Antibody substitutions at an arginine-bearing loop of a Gimesia cupin

An arginine flanked by other basic residues in a loop marked the binding site on the target, a cupin domain-containing protein from Gimesia. In the starting antibody Fv, it formed salt bridges with both the heavy and the light chain. Every structure here was modeled, and every effect on binding is a prediction rather than a measurement.

Target sequence: MDHITRPQEQDEYYFEEGCYILEMSSPDVDPEVSLARARVEPGKRTRFHRLKGTFERYIMLSGTGLVEVGDYEPTEVYPGDVVRIPPDTDQRITNIGEDDLVFLVVCNPHFLRSCYTDSEDLRTSGS

Starting Fv: VH: EVTLKESGPALVKPTQTLTLTCTFSGFSLNKKGFSVGWIRQPPGKALEWLANIFGGDIKFYNPSLKNRLTISKDTSKNQVVLTMTNMDPVDTATYYCARELRSSFDVWGQGTMVTVSS VL: DIQMTQSPSSLSASVGDRVTITCLASEDIHDFLAWYQQKPGKAPKLLIYAVDKLESGVPSRFSGSGSGTDYTLTISSLQPEDFATYYCQQDVSIYLTFGGGTKVEIK

Folding the sequences together gives this model.
């Protein structure tokens, strides 16, 4: 079906930023917007990272997270919350709850691995 | 230069409460993107993580010790405080505070030896 | 809890030797691994973060490798100042754990 995508749970994979990803779109079909489900296990967190030229939103579905975006204060997020992340902005999310932290990731344009930068190395402040 | 210094009693009696203070110099606890942790090391033994506190007052504790530990910070004094209740001789150790940045402890205090005995 | 098992617990080597220390995690830690050096009477010092990234000021004879559950610290040519105990540490979980340590003695 050209207008319906049915993601399969067995296609979930661990992405290097520190979460499990189930892709819900492809750049060939949806070059202007990407969709994925992200899942972070209890007590786990992603690496600090940024996306070149790519605006990102997290739409929180379940669990309790602690989100860090650029220079904003770290903030707890709950189901129904939407986190907006401008292009080229450091971001990290931590699962501070006892259940899986599950959220949708929406990017415009479509997420490309070539735009992803692990920014942990850029945060050195001393010896 | 960022430095951390632990302070507190060198000797504690069993059942007493230990209070340790970590004082930062050259770095403000109001900055974001880091945490402060406490790690201990019994004589001749391995490092054991105790607790972390994040800038927004978010706290994580070693699950085996969580009902004995309290971590807090006082940003006006640039200090982090660890309290550990019901001390026992097995808690004899050197106690370190350290800054966690980029998923690692990049700056450590010199440590303070705490002996628990009658 | 994620258990970190280091081997060997101790070793003796000569100046100039290649030294290898291993760290096994009880589950996949996805490259969230750091190595620390601790000299007698001193606080630990960060050597390597994110498996293979050298902290500023760490000599290039130190290197890290590995993935999944299996990680390795290598000292390519042991120097007298490398006499120390080495610890690995996982940070994939907010509940941090260290390995048991590997004592390196120079003989």
């Amino acid at each position: 079906m050209d207008h319906i995508t049915r993601p399969q749970e067995q296609d979930e994979y661990y992405f290097e930023e520190g979460c499990y990803i189930l892709e819900m779109s492809s750049p060939d079909v949806d070059p202007e917007v990407s969709l994925a489900r992200a899942r972070v296990e209890p007590g786990k967190r992603t690496r600090f990272h940024r996306l070149k030229g790519t605006f990102e939103r997290y739409i929180m579905l379940s669990g309790t997270g602690l989100v860090e975006v650029g220079d904003y204060e770290p903030t707890e997020v709950y189901p129904g919350d939407v986190v907006r992340i401008p292009p080229d902005t450091d971001q990290r999310i931590t699962n501070i709850g006892e259940d899986d932290l599950v959220f949708l990731v929406v990017c415009n344009p479509h997420f490309l691995r070539s735009c992803y930068t692990d920014s942990e190395d850029l945060r050195t402040s001393g010896s | 230069e960022v430095t951390l210094k632990e302070s507190g009693p060198a000797l504690v009696k069993p059942t007493q409460t230990l209070t340790l203070t970590c004082t930062f110099s050259g770095f403000s606890l109001n900055k974001k993107g880091f945490s402060v942790g406490w790690i201990r090391q019994p004589p001749g033994k391995a490092l054991e993580w105790l607790a972390n506190i994040f800038g927004g007052d978010i706290k994580f504790y070693n699950p085996s010790l969580k009902n004995r530990l309290t971590i807090s910070k006082d940003t006006s004094k640039n200090q982090v405080v660890l309290t550990m209740t019901n001390m026992d001789p097995v808690d004899t150790a050197t106690y370190y505070c350290a800054r966690e940045l980029r998923s690692s402890f990049d700056v450590w205090g010199q440590g303070t030896m705490v002996t628990v005995s009658s | 809890d994620i258990q970190m098992t280091q081997s060997p617990s101790s070793l003796s080597a000569s100046v100039g030797d290649r030294v290898t220390i291993t760290c096994l995690a009880s589950e996949d830690i996805h490259d969230f691994l750091a190595w620390y050096q601790q000299k007698p009477g001193k606080a630990p010092k960060l050597l390597i973060y994110a498996v293979d990234k050298l902290e500023s000021g760490v000599p290039s004879r130190f290197s890290g490798s590995g993935s999944g559950t299996d990680y390795t610290l290598t000292i390519s040519s042991l120097q007298p100042e490398d006499f120390a105990t080495y610890y690995c540490q996982q940070d994939v979980s907010i509940y941090l754990t260290f390995g048991g340590g590997t004592k390196v003695e120079i003989k």

The prefixes H: and L: mark the antibody's heavy and light chains, each numbered sequentially, and target residues have no prefix. The arginine, Arg45, paired with H:Glu100 and L:Asp91. The light chain covered the surrounding loop from Gly43 to Arg47, while the heavy chain reached an acidic loop at Asp71 and Glu73, a hydrophobic patch at Leu66 and Ile96, and the short helix around Glu120.

The first trial changed H:leucine 101 to tyrosine in CDR-H3, where the leucine lay against Arg123. Predicted affinity rose, and the substitution was kept. The tyrosine only grazed Arg123, and H:Lys32 lost its contacts with the Asp71 backbone and Glu73, so the contacts did not explain the gain.

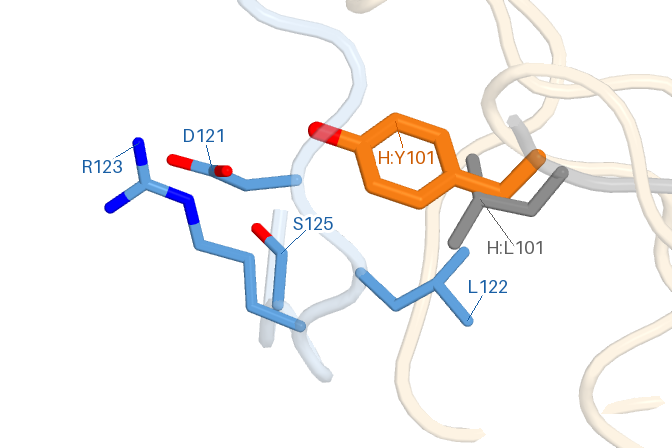
H:leucine 101 to tyrosine, with the old side chain in gray, the new one in orange, and target residues Asp121, Leu122, Arg123 and Ser125 in blue. The close-ups each come from a single predicted structure, whose polar contacts are dashed; only those that persist from model to model count as bonds in the text.

In CDR-L3, L:valine 92 to asparagine replaced a side chain that rested on Lys44. The substitution was predicted to impair binding and was dropped. The variant could not be placed reliably on the target. Valine may have suited the hydrocarbon stem of the lysine better than a polar amide did.

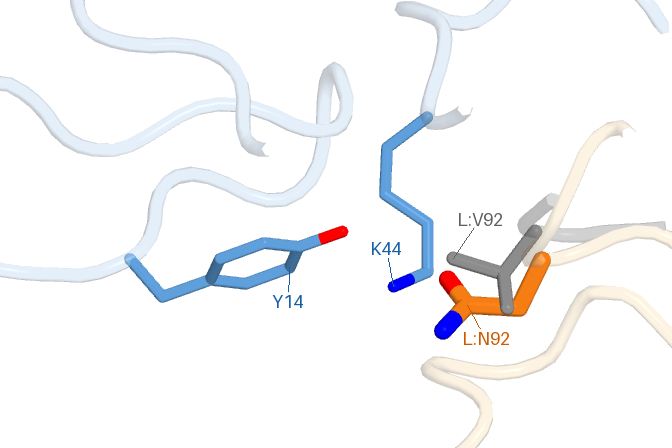
L:valine 92 to asparagine, with Tyr14 and Lys44.

The next trial changed L:histidine 30 to phenylalanine in CDR-L1, where the histidine leaned against Tyr14. Predicted affinity fell sharply, so histidine stayed. No dependable model of the complex emerged, though the loss suggested that the smaller, polar ring offered something a hydrophobic one could not.

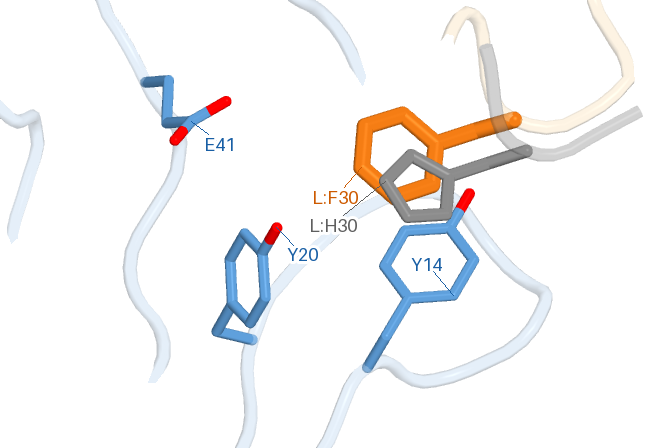
L:histidine 30 to phenylalanine, with Tyr14, Tyr20 and Glu41.

H:phenylalanine 27 to threonine altered a CDR-H1 residue that had no consistent contact with the target. This was computed to be unfavorable and was set aside. The variant's binding arrangement was uncertain. An aromatic residue here often supports the fold of CDR-H1, and threonine may have been too small for that role.

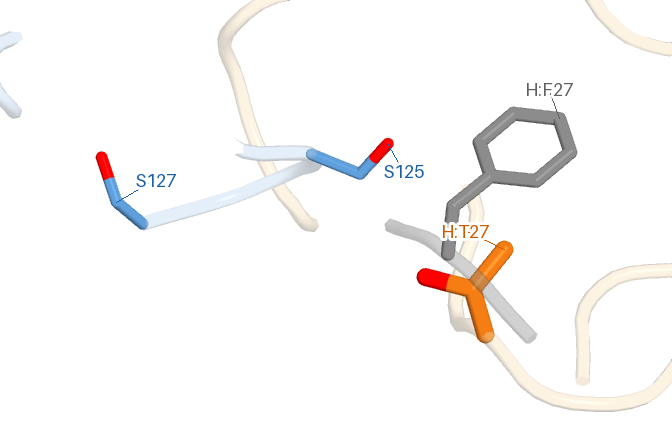
H:phenylalanine 27 to threonine, with Ser125 and Ser127.

Back in CDR-L1, L:phenylalanine 32 to valine replaced a ring that touched Gly18, Thr46 and Arg47. The change was predicted to impair binding severely and was not kept. The model settled on no trustworthy pose, but a short, branched side chain probably could not span the surface that the ring had covered.

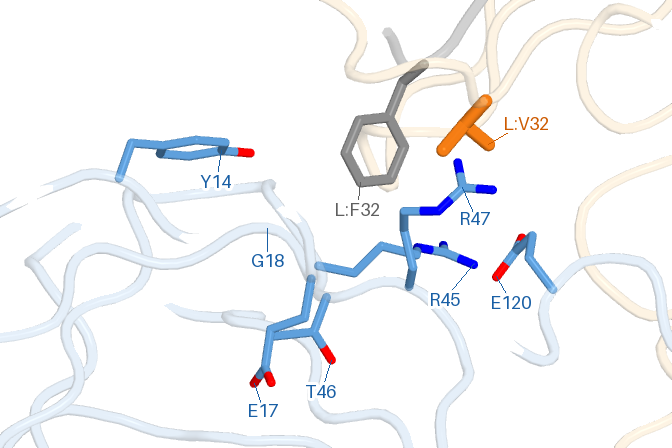
L:phenylalanine 32 to valine, with target residues including Gly18, Arg45, Thr46 and Arg47.

L:valine 51 to alanine shortened a CDR-L2 side chain that made no lasting contact with the target. It was computed to be favorable and joined H:Tyr101 in the best design so far. Alanine made no lasting contact either, so the benefit may have been indirect, perhaps through the packing of the light-chain loops.

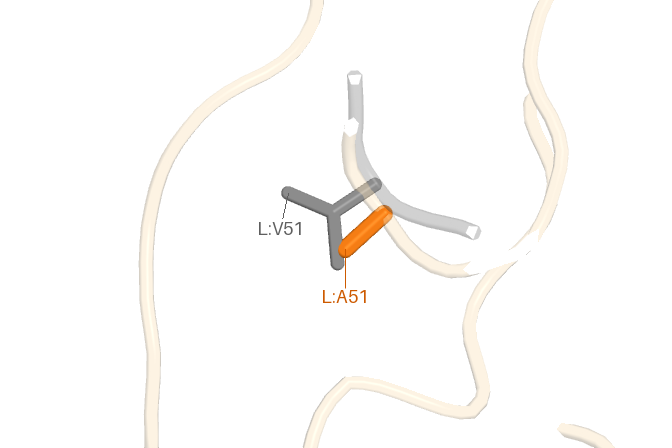
L:valine 51 to alanine, with no target residue near enough to be drawn.

In CDR-H1, H:glycine 33 to tryptophan changed a residue that lightly brushed Phe48, Glu68 and Arg92. Predicted affinity fell steeply, and glycine was retained. The tryptophan lay against Asp90 and H:Lys32 gained a salt bridge to Asp71, but H:Asn30 parted from Glu73, H:Ile58 from Glu76 and L:Tyr49 from Arg123. Losses across both chains suggested that making room for the indole had shifted the whole Fv.

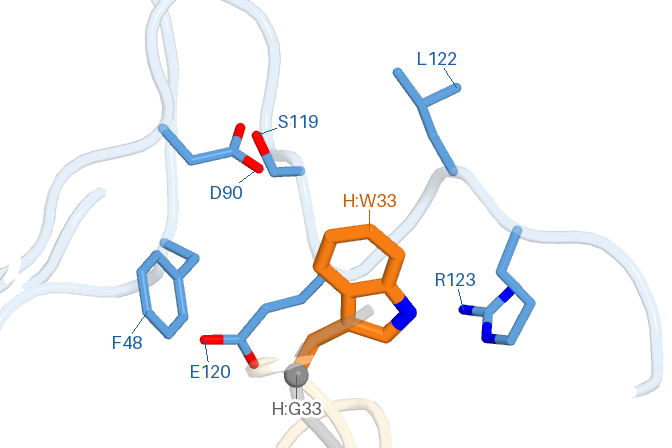
H:glycine 33 to tryptophan, with the earlier binder laid onto the new pose and target residues including Phe48, Asp90 and Glu120.

H:arginine 99 to tyrosine replaced a CDR-H3 residue that touched Gly126 and hydrogen-bonded to its backbone. Predicted affinity was about the same, and arginine stayed. The tyrosine found no steady partner, and the contacts of H:Asn30 with Glu73 and H:Arg102 with the Ser119 backbone disappeared. New packing of H:Lys32 against Glu73 and Pro74, and of H:Phe54 against Leu66, may have compensated.

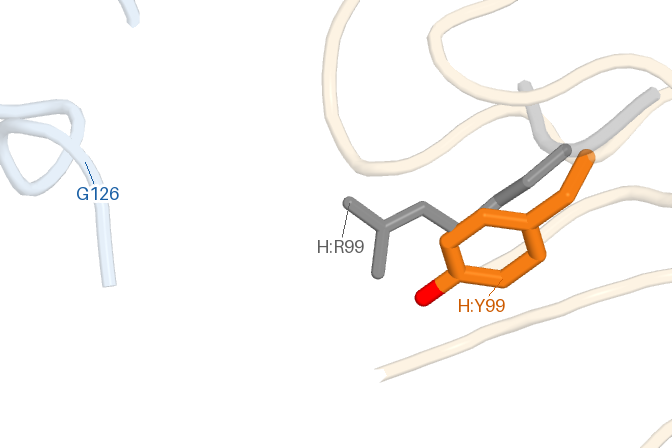
H:arginine 99 to tyrosine, with Gly126.

At the start of CDR-H1, H:glycine 26 to proline altered a residue in glancing contact with Ser127. The substitution was computed to be roughly neutral and was not adopted. Proline had no consistent target contact, and H:Asn30 lost its packing against Glu73. This peripheral position apparently tolerated a stiffer backbone without profiting from it.

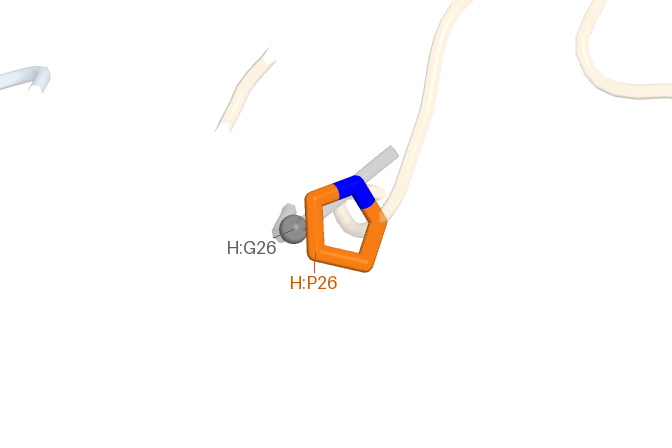
H:glycine 26 to proline, with no target residue close enough to show.

L:leucine 96 to glutamate changed a CDR-L3 side chain that only just reached Arg45. It was predicted to improve binding and was carried forward. The glutamate's own contact with Arg45 remained marginal. Elsewhere, hydrogen bonds appeared between the backbones of L:Val92 and Arg45, between the H:Arg102 backbone and Arg92, and between H:Ser103 and Glu120, while L:Phe32 left Gly18. A polar group near the arginine may have let the interface settle more closely.

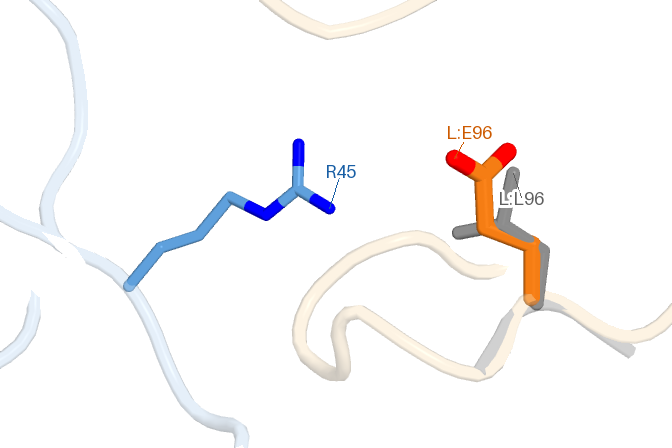
L:leucine 96 to glutamate, with Arg45.

In the same loop, L:isoleucine 94 to glutamine replaced a residue that sat against Gly43 and shared a backbone hydrogen bond with it. The result was computed to be strongly unfavorable, leaving isoleucine in place. No reliable pose was found. Because glutamine could in principle make the same backbone bond, the branched hydrophobic side chain probably mattered for packing or loop shape.

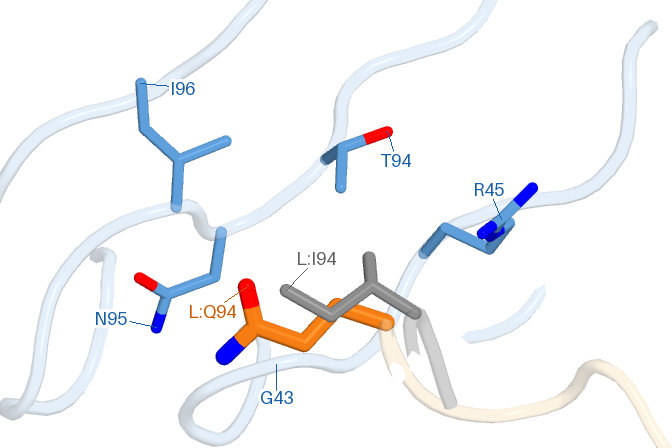
L:isoleucine 94 to glutamine, with the variant laid onto the earlier design's pose beside Gly43, Arg45, Thr94, Asn95 and Ile96.

H:lysine 32 to serine shortened a CDR-H1 residue that by then only skimmed Gly70 and Asp71. Predicted affinity rose greatly, and this became the best design so far. The serine packed against Glu68 and hydrogen-bonded to the backbone of Val69 and Tyr72, while its own backbone also bonded to that of Tyr72. The H:Gly33 backbone gained a hydrogen bond to Glu68, although H:Asn30 lost Glu73. The small hydroxyl side chain likely let CDR-H1 approach main-chain groups that the long lysine had kept out of reach.

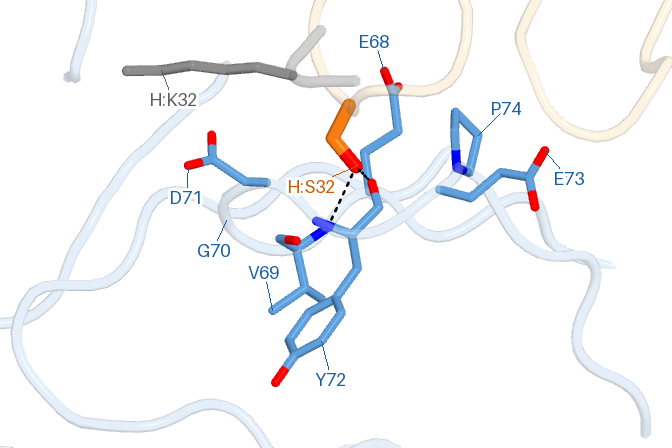
H:lysine 32 to serine, with the target segment from Glu68 to Pro74.

L:glutamate 96 to tyrosine revisited the position at the fringe of Arg45. Predicted affinity hardly moved, so glutamate remained. The tyrosine hydrogen-bonded to Arg45, and H:Glu100 gained a salt bridge with the same arginine. With tyrosine matching glutamate, the advantage over leucine seemed to lie in polarity more than in negative charge.

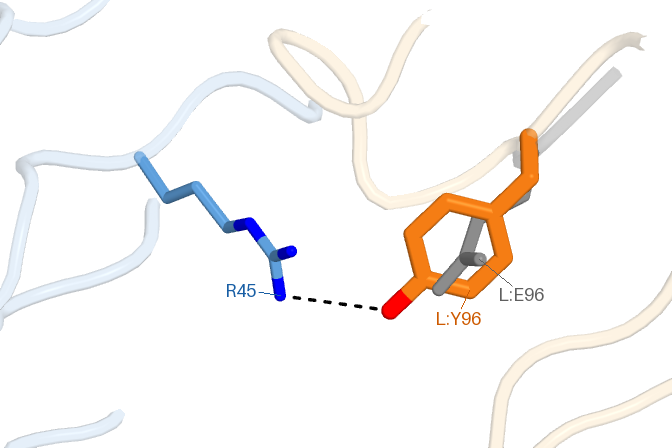
L:glutamate 96 to tyrosine, with Arg45.

In CDR-H3, H:glutamate 100 to glutamine neutralized a residue that touched Arg45 only lightly in the best design so far. Binding was predicted to be essentially unchanged, and the substitution was not taken up. Glutamine's contact was similarly faint, while L:Asp91 gained a salt bridge to Arg45 and H:Arg102 packed against Ser119. The acidic residues around Arg45 may have been able to stand in for one another.

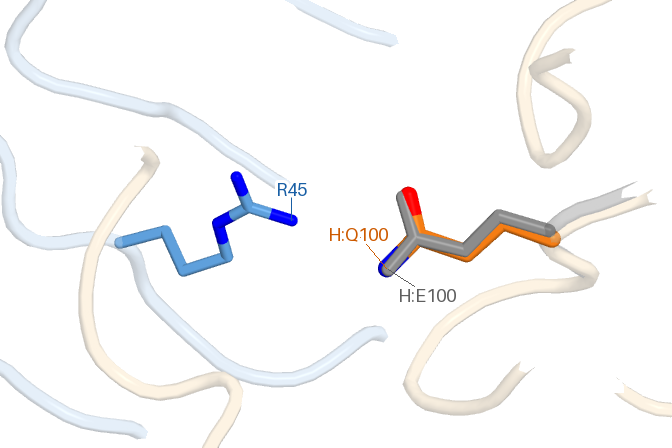
H:glutamate 100 to glutamine, with Arg45.

H:glycine 55 to leucine added a side chain where CDR-H2 grazed Glu73 and Pro74. A large fall in predicted affinity followed, and glycine was kept. The leucine packed against both residues, and other contacts appeared, including a salt bridge from L:Glu96 to Arg45. However, H:Ser32 lost its packing against Glu68, its hydrogen bond to Val69 and its backbone pairing with Tyr72. The added bulk probably pried this target segment away from CDR-H1.

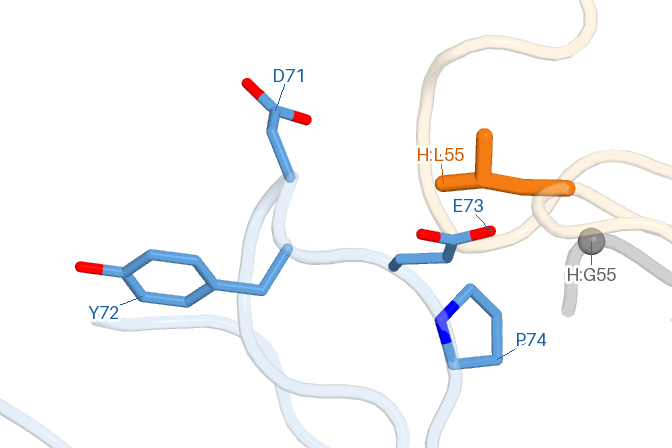
H:glycine 55 to leucine, with Asp71, Tyr72, Glu73 and Pro74.

L:valine 92 to aspartate replaced a residue that rested on Lys44 and by then shared a backbone hydrogen bond with Arg45. This was computed to be unfavorable, and valine stayed. The aspartate still touched Lys44 and formed a salt bridge with it, while L:His30 hydrogen-bonded to Tyr14 and L:Asp91 paired with Arg45. Yet the backbone bond was gone, L:Phe32 lost Arg45 and Thr46, and L:Ser93 lost Lys44. Together with the asparagine result, this suggested that a nonpolar side chain seated the light chain better against the loop.

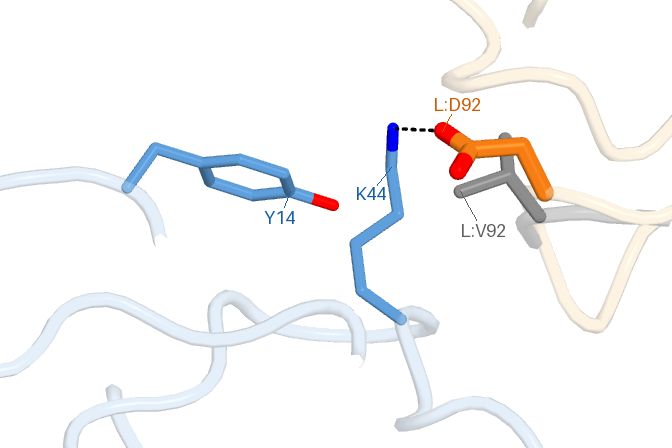
L:valine 92 to aspartate, with Tyr14 and Lys44.

The best design overall combined H:leucine 101 to tyrosine, L:valine 51 to alanine, L:leucine 96 to glutamate and H:lysine 32 to serine. Its predicted affinity was far above that of the start, and its interface was modeled with confidence.

Final Fv: VH: EVTLKESGPALVKPTQTLTLTCTFSGFSLNKSGFSVGWIRQPPGKALEWLANIFGGDIKFYNPSLKNRLTISKDTSKNQVVLTMTNMDPVDTATYYCAREYRSSFDVWGQGTMVTVSS VL: DIQMTQSPSSLSASVGDRVTITCLASEDIHDFLAWYQQKPGKAPKLLIYAADKLESGVPSRFSGSGSGTDYTLTISSLQPEDFATYYCQQDVSIYETFGGGTKVEIK

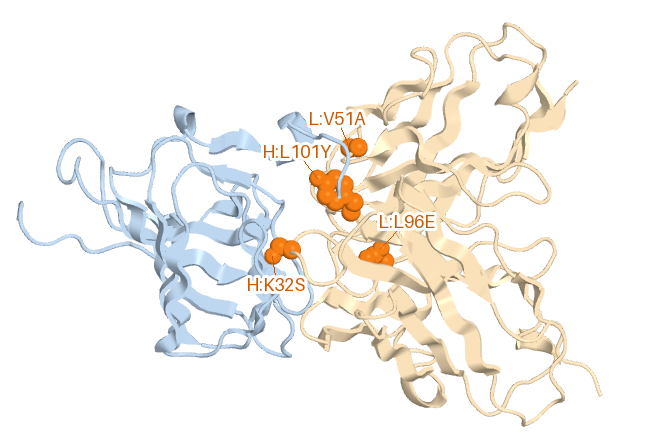
The whole final complex, with the target in pale blue, the binder in pale orange and the side chains that differ from the start as orange spheres.

The predictions favored a binder that fitted closely against the backbone of the target's loops. Around the basic loop and Tyr14, they favored histidine at L:30, an aromatic ring at L:32, branched hydrophobic residues at L:92 and L:94, and a side chain able to hydrogen-bond at L:96. At the acidic loop, they favored serine at H:32, with glycines at H:33 and H:55 leaving room. Tyrosine at H:101, alanine at L:51 and phenylalanine at H:27 were preferred for less certain reasons. The final model also included untested contacts, among them H:Ile58 with Leu66, H:Phe60 with Ile96, H:Arg102 with Asp90, and H:Asp106 and L:Glu55 with Arg123.

The predictions weighed against bulk at H:33 and H:55, polar replacements at L:92 and L:94, and removal of the rings at L:32 and H:27. They also disfavored gaining a salt bridge at the expense of close packing and backbone hydrogen bonds, even on so charged a surface.